Reading mutations at the interface of a minibinder and RimP

The surface covered by the binder on ribosome maturation factor RimP, from Bacteroidota, comprised one face of a helix, a neighbouring strand, the surrounding loops and the C-terminal tail. All structures and outcomes described here were computed, and none was tested by experiment.

The target sequence was: MIDKNKIEQIINEYITERDMFLVSLKVSTANRITVLADTMKGITIDECAELHRFLEKQLDRNIEDFELQVSSPGLDSPFRVIQQYYRNEGNMIELTDINGEKFAGKLKNVSDGGFELETVIKNRDKTSPVEELSFNYDQVKTAKTVLTINKQ

The 94-residue minibinder started as: SEELEEEILRELDSRFRHIVSVFDEMGPRPFSPQSFANHFLDSVVRYVEENGLDIFSPEVRRALRKLLDSAEDYLDDEDLREFVRELRRRLFGE

In silico complex, binder last:
């Protein structure tokens, strides 16, 4: 069985000098290795292929065989790492807090301690005021991107 | 306009074929259909934003449909055909 910690170290060395961050690493007991990675601009398929080729060279199939996938995160997947908040600053997100309360709005002012969400206060009036809510990451159960509608 | 649609089709087809070529180069372990779709859609979004276009405009939508129809004609690989089906679901609800 391939050691997840070893793979993670190899990936961390790869990304040190690059605009890239690890979103998820999974290693199954059947040696299926799934790497989700992204960049601040949005990872390209060329960048996924380059990382894939690098990992293929670092892992010896003569010792243990494996399956390797390297891809971007799904568009509707919950954020797993703080870099995904930074990457999505300015974008619309959906958020469920630890109390199960749901919010949707524009992600703003992302920092290491938290972020703000520019949301429309729910009411029946057409001209709902925009409200800025502050969140610490501890308050978030899930957060993910949503598609922009209506404008552009 | 037909000229705008043709230009969009040419540009998006080039980007699509590049992604296909990377898939072919990586061998028998393709990206998932969802990952492939994400890469192409991200490329489309970048293109439309850089050129002041709207992904929902008739020209872009028609170009995308022509692109997918063309891809079904020339792609033989079943995994790549599944990618085209995923794109149709994401773009057109099909």
């Amino acid at each position: 069985m391939i050691d997840k910690n070893k793979i993670e170290q190899i990936i961390n060395e790869y990304i040190t000098e690059r605009d890239m961050f690890l979103v998820s690493l999974k290693v199954s007991t059947a040696n299926r290795i799934t790497v989700l990675a992204d960049t601040m601009k949005g990872i390209t398929i060329d960048e996924c292929a380059e990382l894939h080729r690098f990992l293929e060279k670092q892992l010896d199939r003569n010792i243990e065989d494996f399956e390797l996938q390297v891809s971007s995160p799904g568009l509707d997947s919950p954020f797993r790492v703080i870099q995904q908040y930074y990457r999505n600053e300015g974008n619309m997100i959906e958020l469920t807090d630890i109390n199960g309360e749901k919010f949707a709005g524009k992600l703003k002012n992302v920092s290491d301690g938290g972020f703000e969400l520019e949301t429309v206060i729910k009411n029946r009036d057409k001209t709902s005021p925009v409200e800025e809510l502050s969140f610490n990451y501890d308050q978030v159960k899930t957060a993910k991107t949503v598609l922009t509608i209506n404008k552009q | 306009s037909e000229e705008l649609e043709e230009e969009i089709l040419r540009e998006l087809d080039s980007r699509f074929r590049h992604i296909v070529s990377v898939f072919d180069e990586m061998g028998p372990r393709p990206f998932s259909p969802q990952s492939f779709a994400n890469h192409f859609l991200d490329s489309v979004v970048r293109y439309v934003e850089e050129n002041g276009l709207d992904i929902f405009s008739p020209e872009v939508r028609r170009a995308l449909r022509k692109l997918l129809d063309s891809a079904e004609d020339y792609l033989d690989d079943e995994d790549l055909r599944e990618f085209v089906r995923e794109l149709r679901r994401r773009l057109f609800g099909e």

Each mutant was built from the parent sequence, meaning the best design so far, and replaced it only if it ranked higher.

In comparison to the parent sequence, the binder carrying I19L showed a predicted loss of affinity. Leucine, in the binder's first helix, rested against target Ile45 as isoleucine had. Binder His39 gained contacts with target Ser71 and Ser72, while binder Phe31 lost target Cys48. Moving the side chain's branch point may have disturbed the surrounding fit.

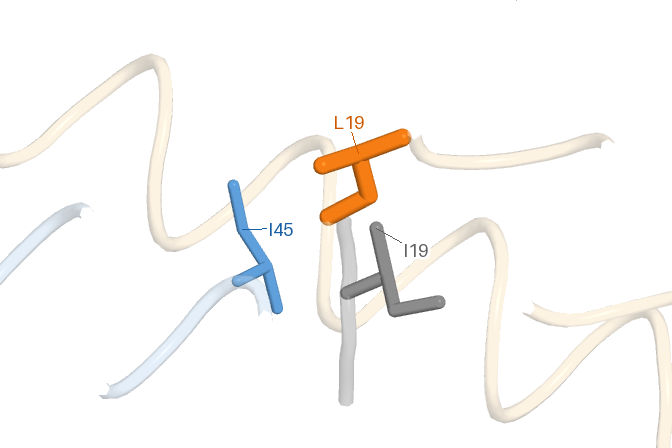
I19L is shown beside target Ile45, with the old side chain in gray, the new one in orange and the target in blue. These views use one predicted model apiece and draw its polar contacts as dashes; the description keeps to bonds found in a majority of the models.

Relative to the parent sequence, D54S weakened the modelled association. Neither residue at this binder loop position held a lasting contact with the target, and although binder Arg46 gained packing against target Gly42, the contacts did not explain the loss.

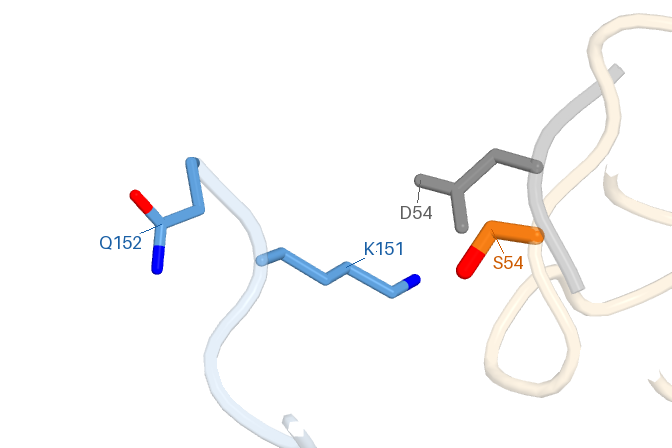
D54S is shown with target Lys151 and Gln152.

The thing to know about S32T is that it left the predicted interaction about as strong as before. Serine, in a binder loop, had only grazed target Gln69, and threonine found no regular partner. Binder Phe31 lost target Cys48 here too, at no evident cost.

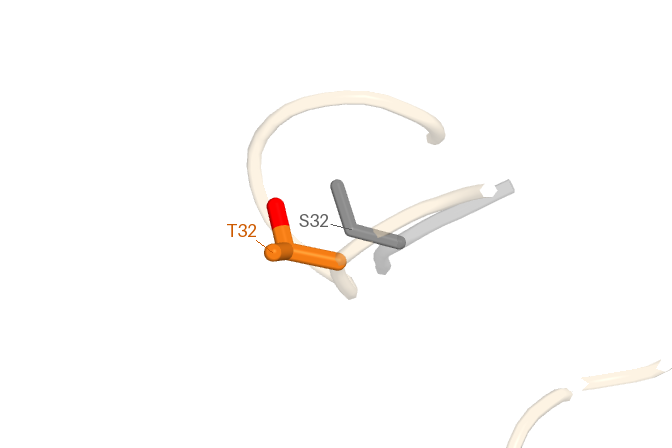
S32T is shown with no target residue near enough to draw.

The N38D variant kept its predicted affinity. Asparagine, in the binder's second helix, had skimmed the target loop from Ser72 to Leu75, whereas aspartate lay against Leu75 and hydrogen-bonded to its backbone. The cost of removing water from a charged group may have cancelled the benefit. The starting design remained the parent sequence.

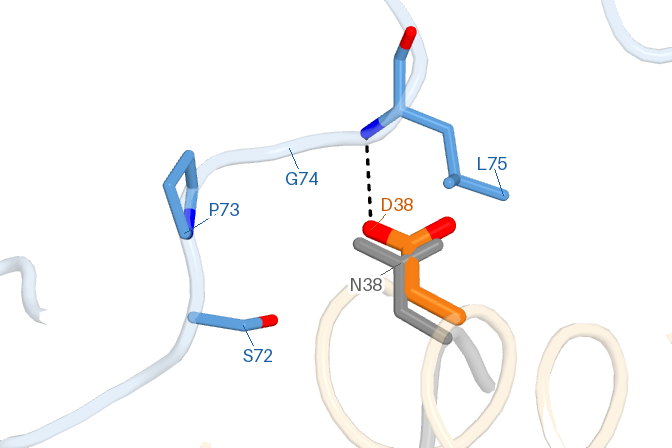
N38D is shown with target Ser72, Pro73, Gly74 and Leu75.

Compared with the parent sequence, the binder carrying I19F showed a loss of computed affinity. The aromatic ring still met target Ile45. Together with the leucine mutant, this suggested that binder position 19 needed the shape of isoleucine as well as its hydrophobicity.

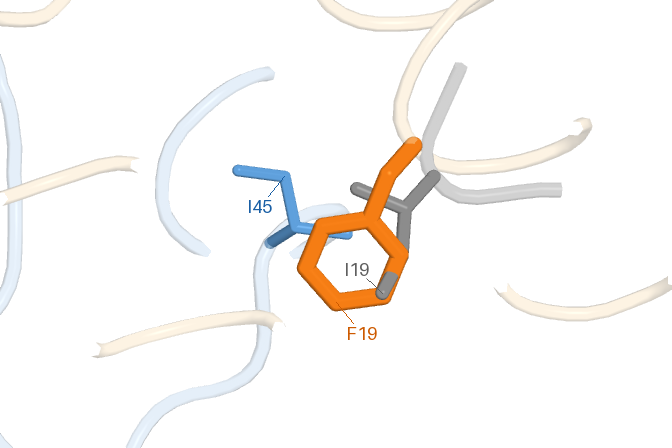
I19F is shown beside target Ile45.

Relative to the parent sequence, F56N strengthened the predicted association. Phenylalanine in this binder loop had merely brushed Thr148 and Gln152 of the target's tail. Asparagine hydrogen-bonded to the backbone of target Thr148 and Asn150 and packed against the latter, so a small amide probably suited the exposed peptide groups better than a ring. Binder Asn38, Val45 and Arg61 also gained contacts with target Gly74, Leu147 and Asn150, respectively, while binder Arg46 lost its bond to target Lys41. F56N was carried forward.

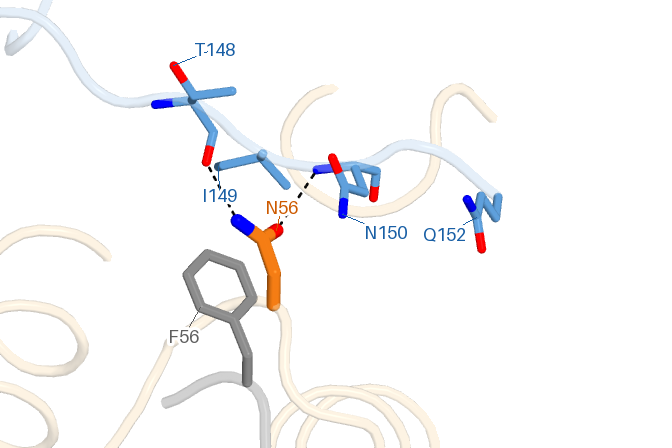
F56N is shown with target Thr148, Ile149, Asn150 and Gln152.

The point about F92N is that it weakened the modelled interaction. Phenylalanine, in the binder's fourth helix, had made glancing contact with target Lys151, and asparagine did little more with Lys151 and Gln152. These contacts left the result unexplained, though the ring may have supported the binder's own fold.

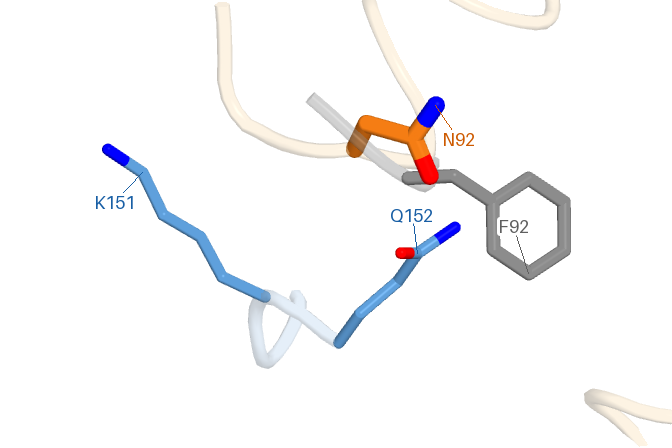
F92N is shown with target Lys151 and Gln152.

The M26L variant retained its computed affinity. Both side chains reached from the binder's first helix to target Ala49 and His52, suggesting that either hydrophobic residue could cover this patch. Binder Asn56 also picked up target Ile149, but the mutation was not adopted.

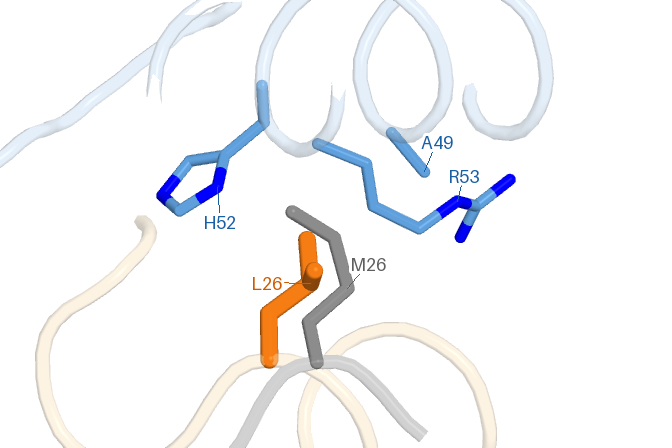
M26L is shown with target Ala49, His52 and Arg53.

In comparison to the parent sequence, the binder carrying P30A showed a predicted gain in affinity. Proline had sat at the fringe of target Gln69 and Val70, whereas alanine settled against target His52. Binder Met26 gained target Arg53, and binder Phe31 gave up target Ser71. Without the constraint of the proline ring, this binder loop may have fitted the target helix better. P30A joined the parent sequence.

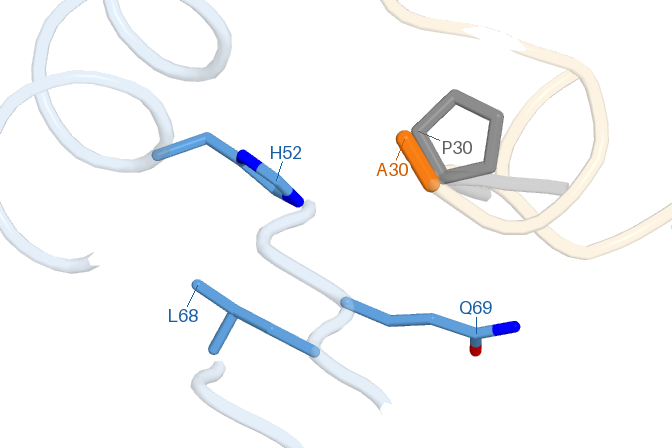
P30A is shown with target His52, Leu68 and Gln69.

Relative to the new parent sequence, V22A weakened the computed association. Alanine, in the binder's first helix, still touched target Ile45 but presumably buried less of it than valine had. Binder Met26 lost target Arg53, while binder Arg29 lost a backbone hydrogen bond to target Gln69 and came near the similarly charged target Arg61.

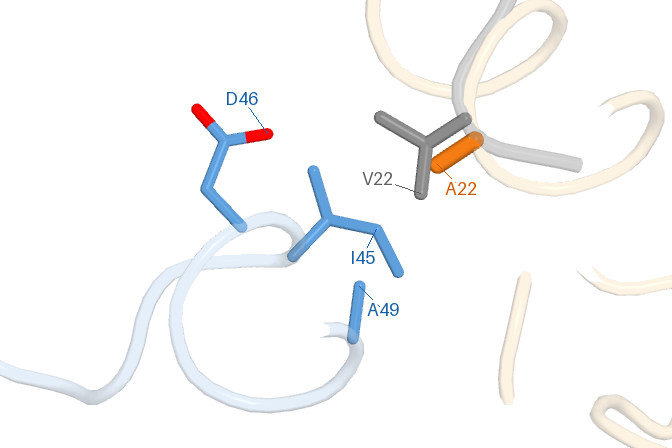
V22A is shown with target Ile45, Asp46 and Ala49.

The thing to know about R46H is that it left the predicted strength of the interaction essentially unchanged. In this parent sequence, arginine extended from the binder's second helix to hydrogen-bond with the backbone of target Lys41. Histidine made no persistent contact, implying that the bond contributed little. Arginine stayed.

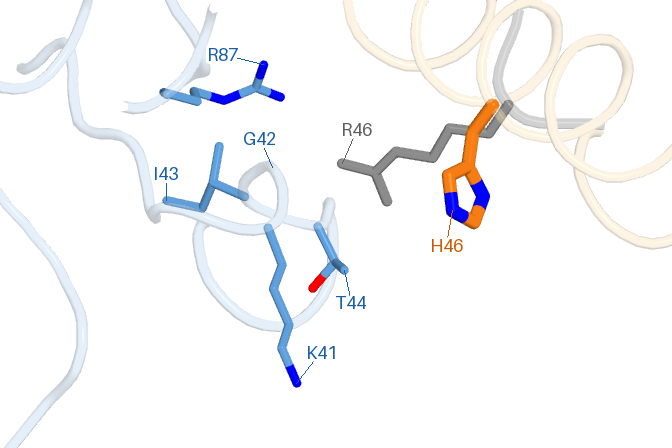
R46H is shown with target Lys41, Gly42, Ile43, Thr44 and Arg87.

The H39Y variant lost predicted affinity. Histidine, in the binder's second helix, had lain against target Ile45 and Cys48. Tyrosine kept those contacts, added target Thr44 and Ser71, and hydrogen-bonded to the backbone of target Val70. The added contacts did not account for the loss, although the larger ring may have crowded the site.

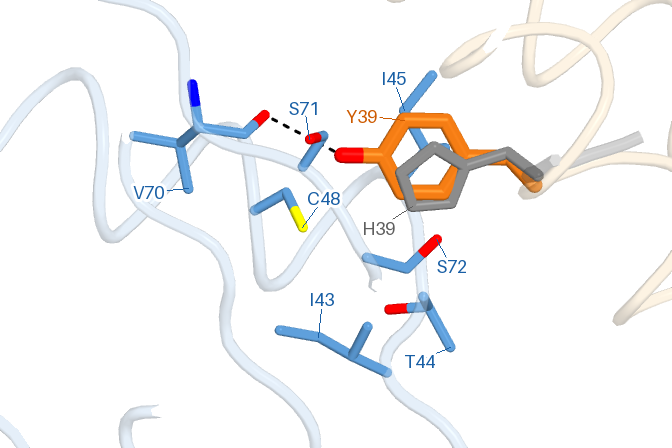
H39Y is shown among target residues including Thr44, Ile45, Cys48, Val70 and Ser71.

Compared with the parent sequence, the binder carrying R61W showed a loss of modelled affinity. Arginine, in the binder's third helix, had hydrogen-bonded to the backbone of target Asn150, whereas tryptophan only leaned on that residue. A salt bridge between binder Arg29 and target Glu67 also disappeared. Bulk seemed a poor substitute for a polar contact with the tail.

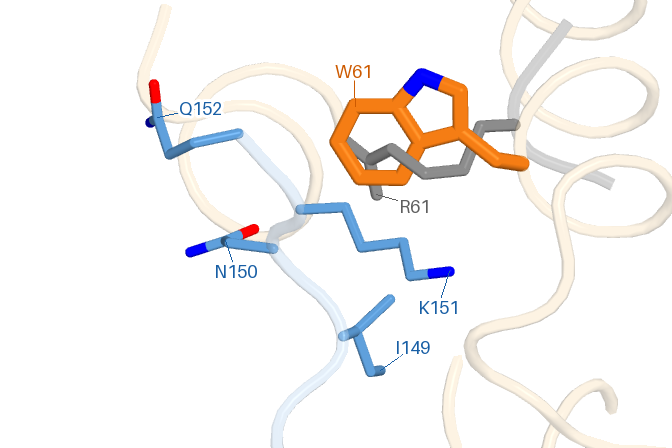
R61W is shown with target Ile149, Asn150, Lys151 and Gln152.

Relative to the parent sequence, I55S weakened the predicted association. Isoleucine in this binder loop had hardly reached target Thr148, while serine bonded to its backbone and contacted target Ile149. Binder Val44 and Val45 also met Ile149, but Val45 left target Leu147, and binder Asn56 lost its hydrogen bonds to target Thr148 and Asn150. The new bond apparently came at the price of a better arrangement of the tail.

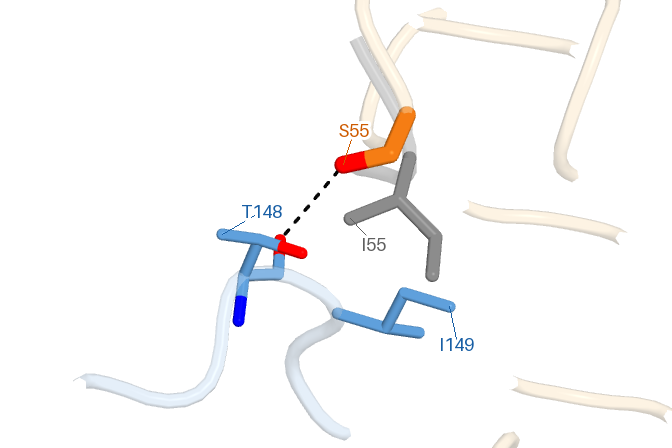
I55S is shown with target Thr148 and Ile149.

The point about H39L is that it strengthened the computed interaction. Leucine touched the same target residues as histidine, Ile45 and Cys48, so the gain probably lay in the quality of the packing. A compact aliphatic side chain seemed to suit this nonpolar patch better than the more polar, flat histidine or tyrosine. H39L was kept.

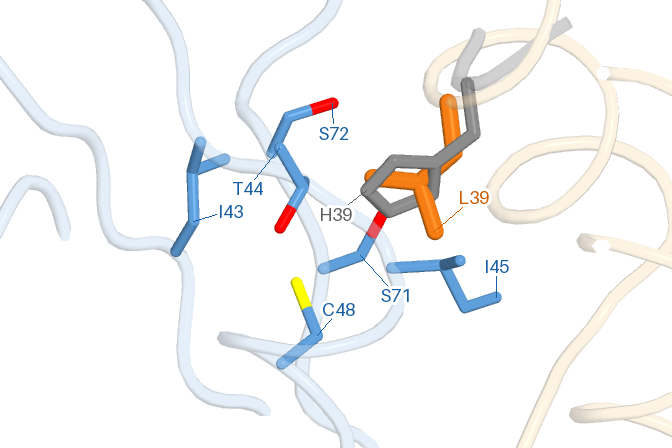
H39L is shown among target residues including Ile45, Cys48 and Ser71.

The F36L variant gained predicted affinity. Phenylalanine, in the binder's second helix, had no sustained target contact, and leucine only grazed target Ile45. However, binder Phe31 gained packing against target Cys48 and Ala49, while binder Arg29 lost packing against target Glu67. The benefit may have been indirect, with the smaller residue giving Phe31 room to settle. F36L was carried forward.

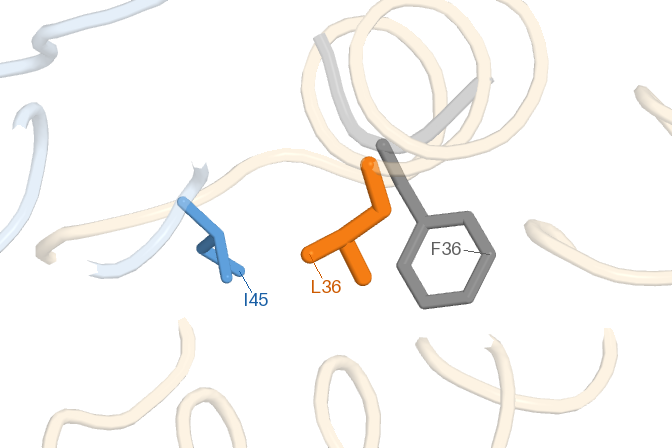
F36L is shown with target Ile45.

The best design overall combined P30A, F36L, H39L and F56N. It ranked far above the starting design, and its interface was predicted with confidence.

Its sequence was: SEELEEEILRELDSRFRHIVSVFDEMGPRAFSPQSLANLFLDSVVRYVEENGLDINSPEVRRALRKLLDSAEDYLDDEDLREFVRELRRRLFGE

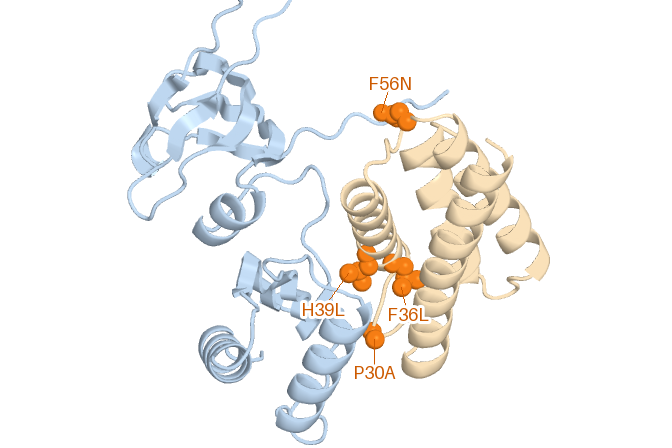
The whole final complex is shown with the target in pale blue, the binder in pale orange and the side chains that differ from the start as orange spheres.

Taken together, the predictions favored a closely fitted hydrophobic cover for the target helix. Binder Ile19, Val22, Phe31 and Leu39 gathered around target Ile45, with Phe31 and Leu39 also covering target Cys48. In the binder, leucine was preferred to phenylalanine at position 36 and alanine to proline at 30, while methionine or leucine served at 26. Polar contacts bordered this patch, including binder His18 with target Asp46 and binder Glu25 with target Arg53, though no mutant tested those positions. Along the target's tail, the predictions favored side chains able to hydrogen-bond to backbone, namely binder Asn56 and Arg61, alongside nonpolar contacts from binder Val45 and Leu91 to target Leu147 and Ile149.

The binder changes that the predictions disfavored were reshaping Ile19, shrinking Val22, placing a large aromatic residue at 39 or 61, and replacing Asp54, Ile55 or Phe92 with a small neutral polar residue, even though these scarcely met the target. Extra contacts alone were an unreliable guide. The designs predicted to bind best paired well-shaped nonpolar side chains on the target's helix with hydrogen bonds to its tail.